How a small binder meets the strands of a VOC family protein

Target, a VOC family protein from Gammaproteobacteria: MKISTYLFFEDQSRAALTFYQQVLGGELEAMMTFADVPESEGLDVPPAYRDRIMHGCLRLENHLLMASDSMPGQPYEGIRGCSITLSPDSMADGERLFAALAEGGRVEMPLAQTFWALRFGSLVDRFGVSWMINCETP
Starting binder, a minibinder of 65 residues: SRRRLRPIFAELYEVEIGGREYLALKLVWRDEDGKHHAKLKFFPRDDPEAREKAERELREHWRQQ

Backbone model:
Amino acid sequence: MKISTYLFFEDQSRAALTFYQQVLGGELEAMMTFADVPESEGLDVPPAYRDRIMHGCLRLENHLLMASDSMPGQPYEGIRGCSITLSPDSMADGERLFAALAEGGRVEMPLAQTFWALRFGSLVDRFGVSWMINCETP
Amino acid sequence: SRRRLRPIFAELYEVEIGGREYLALKLVWRDEDGKHHAKLKFFPRDDPEAREKAERELREHWRQQ
Repeated sequence: MKISTYLFFEDQSRAALTFYQQVLGGELEAMMTFADVPESEGLDVPPAYRDRIMHGCLRLENHLLMASDSMPGQPYEGIRGCSITLSPDSMADGERLFAALAEGGRVEMPLAQTFWALRFGSLVDRFGVSWMINCETP
Repeated sequence: SRRRLRPIFAELYEVEIGGREYLALKLVWRDEDGKHHAKLKFFPRDDPEAREKAERELREHWRQQ
């Protein structure tokens, strides 16, 4: 059994997954737009939605990070009530990941030593995704 | 026996396009080779069978697990 993550954006899935590939590595296994999907019953996707991402997937070593953009008529309320935690293999990786993800976003808790972790911090990235870095390995 | 397709995601919601109302069905799955597939279908709301047709396709999607 494996756990995967599916994120929802209004229109930023391509930019977000591309950014996450630059920071985390991995392979973009899918980046399908609404225009890539076969027409149903002669209905065309409205022009404003053709380039939006219907389904995107970034494959990490042991995880799939997926995303899609809002469909026509779908209200978007942002991403709330969750955070993605990264547990880097070293403090150096933890510091690199925190700085990269925080660029263009906001730091909620600066990355620092705590009573439970060698490094811990939290941030919201430029796409509104909440992250925590928890490093217990030097 | 045949390998099954792995459903990933599905969503059914109401939409208006060009002044007409539809049920929009989004389906996403992964095949045995790891390739991702998607389908987007619109069922006109003025069809009295629209919800049944959309829900039947949604049930078939999840039954492939």

VOC stands for vicinal oxygen chelate, a superfamily that includes many metal-dependent enzymes. The sequence shown may be one domain of a longer protein. Everything said here about structure and binding comes from computational prediction; none of it has been measured in a laboratory.

The site on the target is mostly a strand surface, with Y6, F8, M32, M54, H55, L64, M66 and S68 among its residues. F34 lies in a helix, and loops carrying L43, P46, M71, P72 and Q74 border the site. Much of this surface is greasy, and several methionines stand out, but E29, R59 and S68 add charge and polarity.

The binder approaches with three strands. From strand 1, I8, F9, Y13 and I17 touch the target. From strand 2, K26 hydrogen-bonds to target S68 and to the backbone of M54, while R30 forms a salt bridge with E29. From strand 3, H36 hydrogen-bonds to E29 and H55, and A38, L40 and F42 cover hydrophobic side chains. Each round below is compared with the reference, the best design so far, which at the outset is the starting binder.

Round 1 is the change F42L, and predicted affinity stays about level, so the reference is kept. F42 is on strand 3 of the binder, against target L43. L42 makes that same contact. A likely reason for the small effect is that one hydrophobic side chain replaces another, and L43 does not demand an aromatic ring.

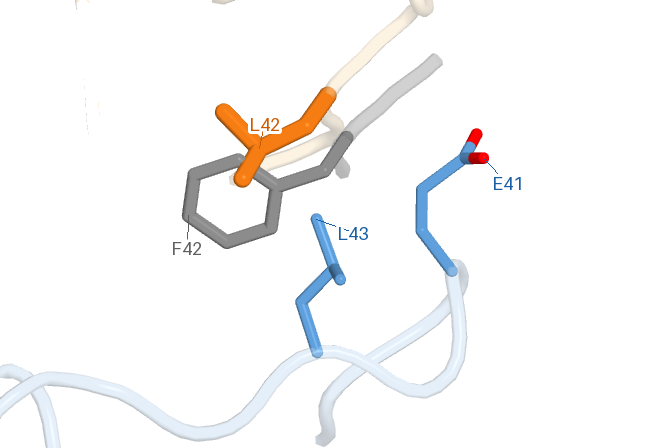
F42L on the binder beside target residues E41 and L43, with the old side chain gray, the new one orange and the target blue. Each close-up shows one of several predicted models, with close polar atoms joined by dashes; the text goes by what most predictions agree on, which may be fewer bonds.

Round 2 is F9L, and computed binding hardly moves; the reference is unchanged. F9, on strand 1, lies against target Y6 and F8, and L9 touches both as well. Elsewhere, binder E11 loses its hydrogen bond to Q74, while L40 and F42 gain contact with M71. Leucine probably offers enough hydrophobic surface here, even without the ring.

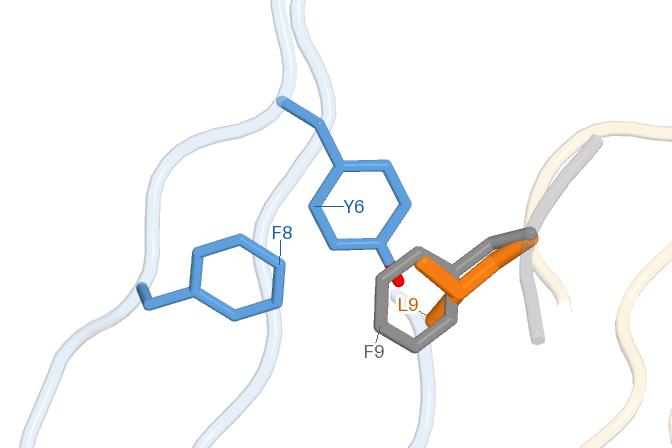
F9L on the binder, with target residues Y6 and F8.

Round 3 is Y13F, and predicted affinity increases, so this design becomes the reference. Y13 sits on strand 1, touching target M71 and Q74 and hydrogen-bonding to the backbone of P72. F13 keeps the two side-chain neighbors but gives up the hydrogen bond. The change removes only a hydroxyl, so the less polar ring may simply suit the space beside M71 better. Binder K26 also gains a hydrogen bond to target Y6, which may contribute.

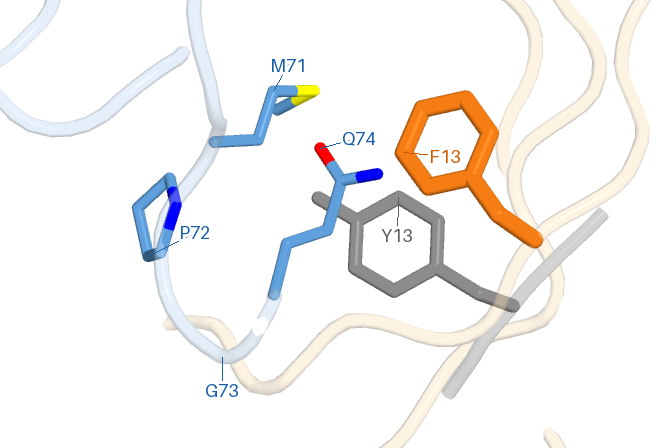
Y13F on the binder, near target residues M71, P72, G73 and Q74.

Round 4 is H36R, and it is expected to hurt binding badly; the reference stays. H36, on strand 3, hydrogen-bonds to target E29 and H55 and rests against A30 and C57. R36 gains a salt bridge with E29 but loses the hydrogen bond to H55 and the contact with A30. It also brings a second positive charge close to target R59, where binder R30 already sits. That crowding of like charge, together with the lost contacts, plausibly outweighs the new salt bridge.

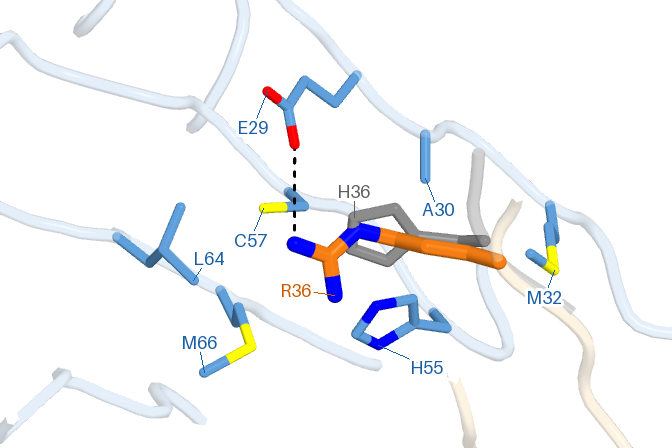
H36R on the binder, among target residues E29, A30, M32, H55, C57, L64 and M66.

Round 5 pairs R3K with K26R, and computed binding goes down, leaving the reference in place. Residue 3 is in a binder loop and has no lasting contact with the target in either form. K26, on strand 2, hydrogen-bonds to target Y6 and S68 and to the backbone of M54. R26 keeps the last two and adds hydrogen bonds to Q74 and to the backbone of D69, but loses Y6. More hydrogen bonds do not bring a better prediction here. The loss of Y6 is one possible reason, though the pair alone cannot say which change matters.

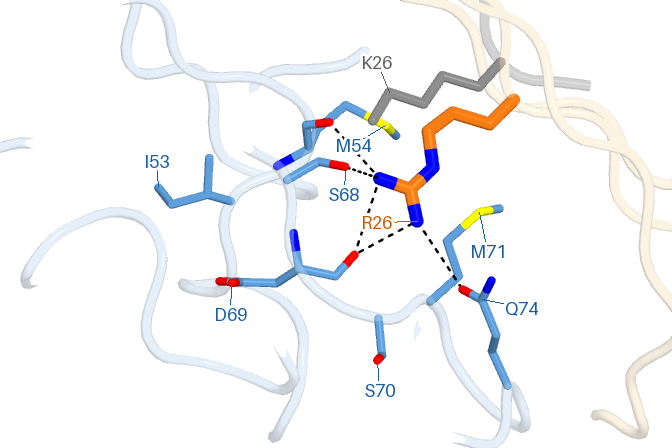
K26R on the binder, with target residues I53, M54, S68, D69, S70, M71 and Q74.

Round 6 pairs R3K with L27Q, and predicted affinity rises; the reference now carries both changes along with F13. Neither position has a steady contact with the target, before or after. Residue 27 lies on strand 2 between K26 and V28, which do touch the target. Glutamine is more polar than leucine and may suit a position away from the interface, but the contacts do not explain the gain, and the two changes cannot be separated.

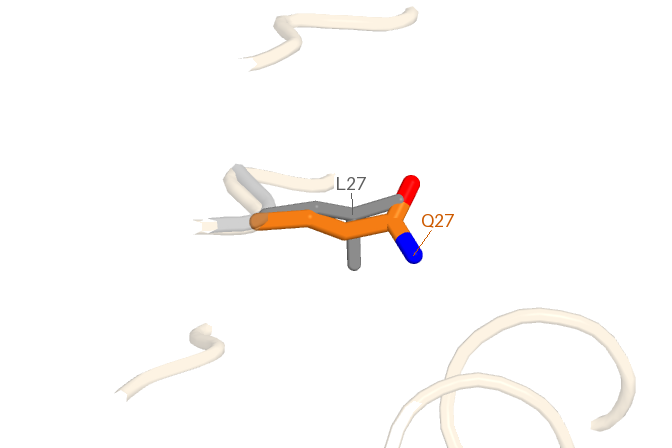
L27Q on the binder, with no target residue close enough to be drawn.

Round 7 pairs K26I with A38Y, and predicted affinity falls sharply, so the reference holds. I26 touches target M32 and M54 but has no hydrogen bonds to offer Y6, S68 or the M54 backbone. On strand 3, A38 fits against M32, V37 and M54, whereas Y38 keeps only M32. The whole binder also shifts in the model. Lost polarity at 26 and added bulk at 38 are both plausible causes, and this round does not divide the blame.

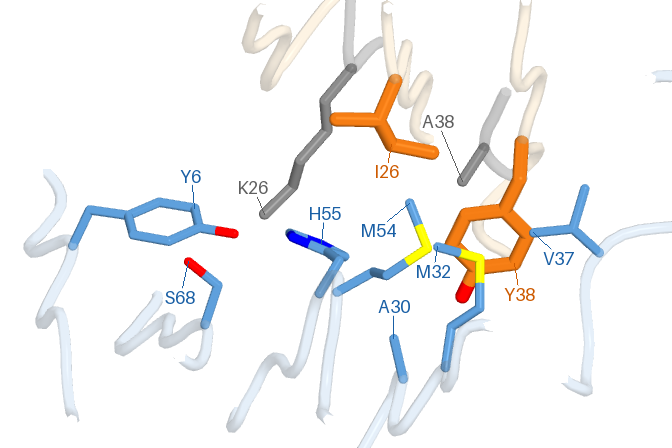
K26I and A38Y on the binder, with target residues Y6, A30, M32, V37, M54, H55 and S68.

Round 8 pairs I8L with K26R, and the outcome is a predicted loss; the reference remains. I8, on strand 1, makes only slight contact with target M66, while L8 reaches both L64 and M66. R26 still hydrogen-bonds to S68 but loses Y6 and the M54 backbone. The added hydrophobic contact at 8 evidently does not make up for whatever is lost, and the thinner hydrogen bonding at 26 is a reasonable suspect.

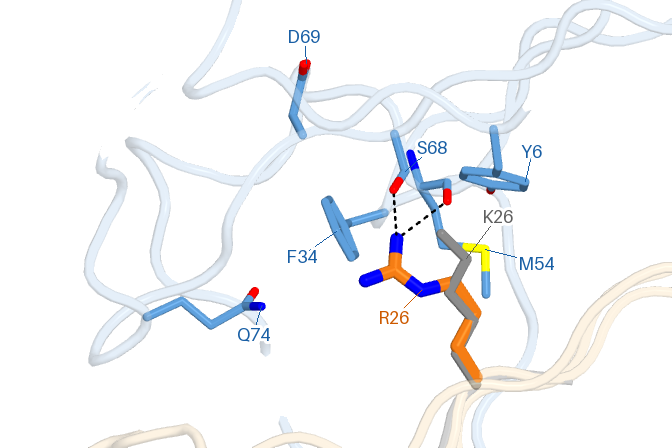
K26R on the binder, near target residues Y6, F34, M54, S68, D69 and Q74.

Round 9 pairs I17T with L40V, and it is expected to hurt, so the reference is kept. I17, on strand 1, touches target L43 and P46; T17 retains only L43. L40, on strand 3, covers F34 and M71, while V40 touches V37 and M54 instead. Both new side chains are smaller, and threonine is also more polar, so reduced hydrophobic cover may explain the drop. Their separate effects are unknown.

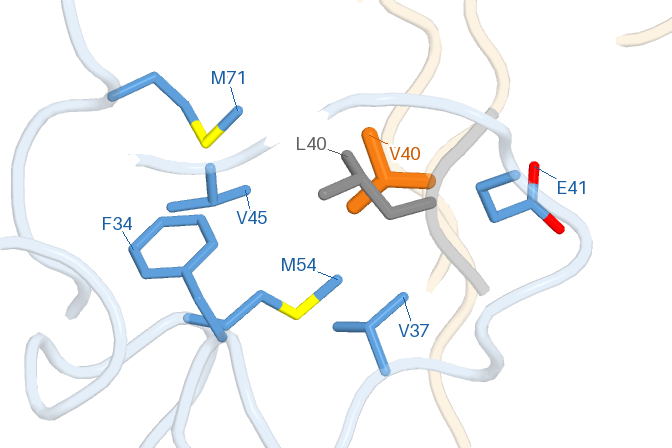
L40V on the binder, with target residues F34, V37, E41, V45, M54 and M71.

Round 10 pairs H36L with L40I, and computed binding drops a long way; the reference does not change. L36 cannot replace the side-chain hydrogen bonds of H36 to target E29 and H55, and it keeps only faint contact with A30, M32 and H55. I40 touches F34 and M71, just as L40 does. The loss of polarity at 36 is therefore the more likely cause, though the round does not isolate it.

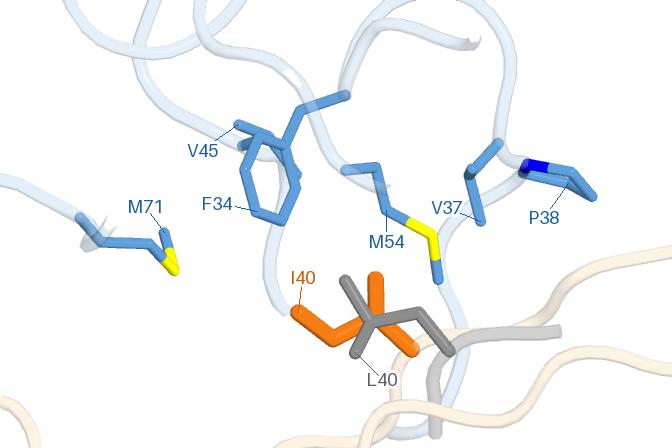
L40I on the binder, beside target residues F34, V37, P38, V45, M54 and M71.

Round 11 pairs I8L with K26Q, and predicted affinity decreases greatly, leaving the reference as it was. L8 touches target M66. Q26 still hydrogen-bonds to the M54 backbone and gains contact with F34, but loses Y6 and S68. Glutamine is polar, yet shorter than lysine and uncharged, which may be why it is a poor stand-in.

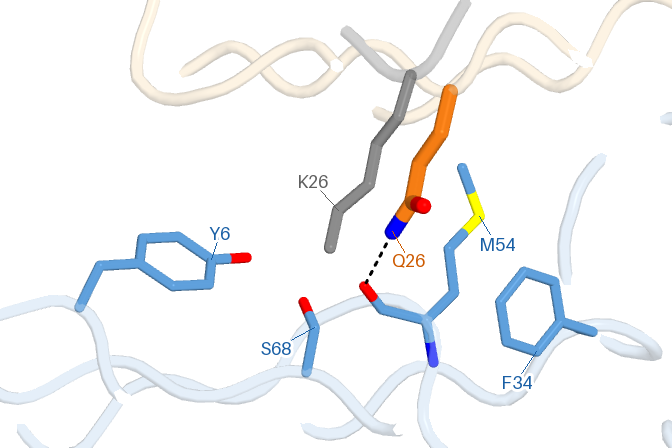
K26Q on the binder, with target residues Y6, F34, M54 and S68.

Round 12 is F9A, and the prediction is essentially flat; the reference stays. A9 still touches target Y6 but no longer F8, and binder I17 loses L43 and P46 in this model. Removing so much side chain at little predicted cost suggests that F9 contributes modestly, in line with the result for F9L.

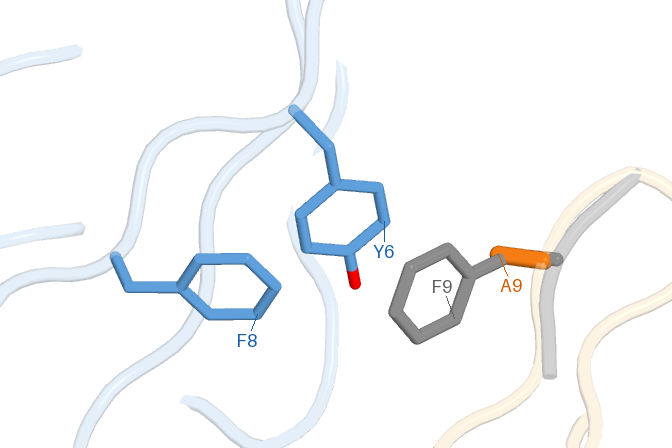
F9A on the binder, with target residues Y6 and F8.

Round 13 is K26R alone, and computed binding goes down, so the reference is retained. R26 keeps its contact with target M54 and its hydrogen bond to S68, but not those to Y6 and the M54 backbone. Because nothing else changes, the loss belongs to this position. Arginine has the same positive charge, so charge by itself is not enough; lysine's particular size and set of hydrogen bonds seem to matter.

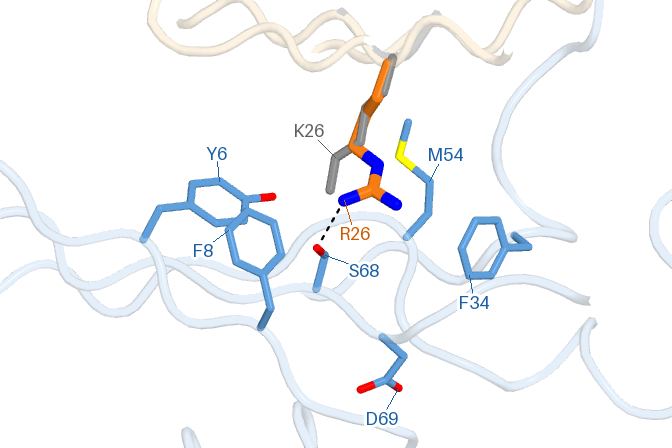
K26R on the binder, among target residues Y6, F8, F34, M54, S68 and D69.

Round 14 is I8L alone, and it makes no real difference to the prediction; the reference stands. L8 gains firmer contact with target L64 and M66, while binder L40 loses M71. The two side chains are equally greasy and alike in size, which fits the even result. It also suggests that the losses in the two rounds pairing I8L with a change at 26 came mainly from position 26.

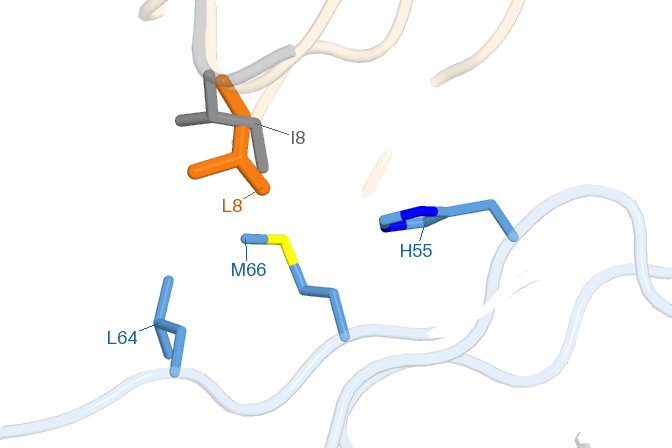
I8L on the binder, with target residues H55, L64 and M66.

Round 15 pairs K26A with L40F, and predicted affinity decreases; the reference is not replaced. A26 touches only M54 and has no side-chain hydrogen bonds. F40 stays on F34, adds V37 and V45, and leaves M71. The binder shifts, and F13 moves off Q74 toward F34 and Y49. Losing lysine's polar contacts probably hurts, but the larger ring at 40 may share the blame.

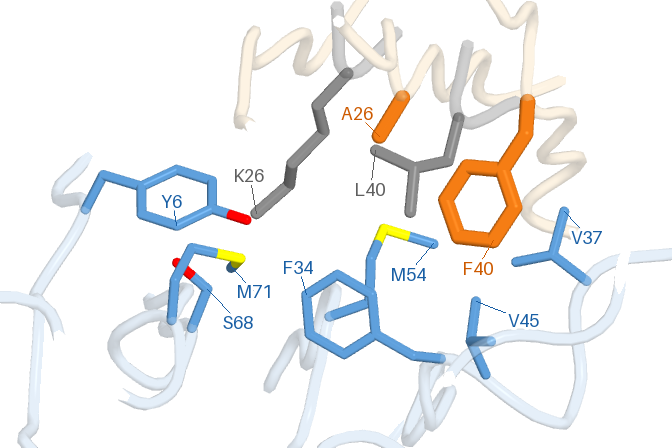
K26A and L40F on the binder, near target residues Y6, F34, V37, V45, M54, S68 and M71.

Round 16 pairs E14S with V15F, and computed binding is nearly unchanged, so the reference is kept. On strand 1, E14 only grazes target P72, G73 and Q74, and S14 grazes Q74 alone. V15 and F15 both touch M71. The larger hydrophobic side chain finds no additional partner, which may be why it brings no gain.

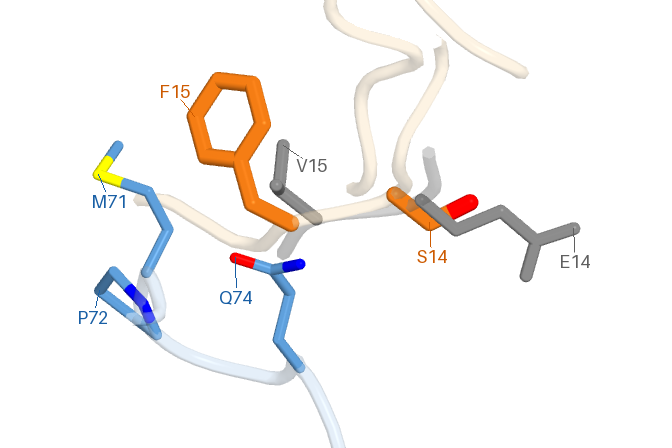
E14S and V15F on the binder, with target residues M71, P72 and Q74.

The best design is therefore the one from round 6, carrying R3K, Y13F and L27Q. It is predicted to bind far better than the starting binder, and its modelled interface is a confident one.

Final binder: SRKRLRPIFAELFEVEIGGREYLALKQVWRDEDGKHHAKLKFFPRDDPEAREKAERELREHWRQQ

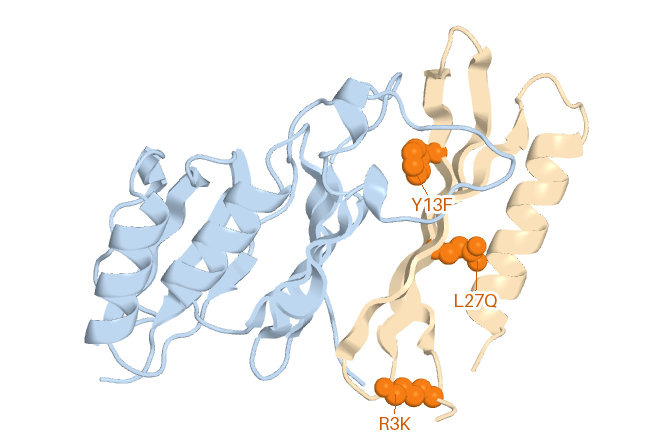
The whole complex, with the target pale blue, the binder pale orange, and the changed side chains K3, F13 and Q27 as orange spheres.

What does this target want from a binder? The predictions favor a lysine at 26, where hydrogen bonds to Y6, S68 and the M54 backbone meet contact with M54. Arginine is worse on its own, and the rounds with glutamine, isoleucine or alanine there all lose ground, though each included a second change. They also favor histidine at 36, able to hydrogen-bond to E29 and H55. Arginine alone is much worse there, so avoid adding positive charge near R59; leucine also did badly, but alongside a change at 40.

Beside M71, an aromatic ring without a hydroxyl is preferred at 13. Hydrophobic side chains suit 8, 9 and 42, where the exact choice matters little: leucine serves at all three, and even alanine is tolerated at 9. Keeping leucine at 40, isoleucine at 17 and a small alanine at 38 is the cautious choice, since every change there came in a losing pair and none was tested alone. Finally, positions without target contact can still matter: R3K and L27Q together improve the prediction, for reasons the interface does not show.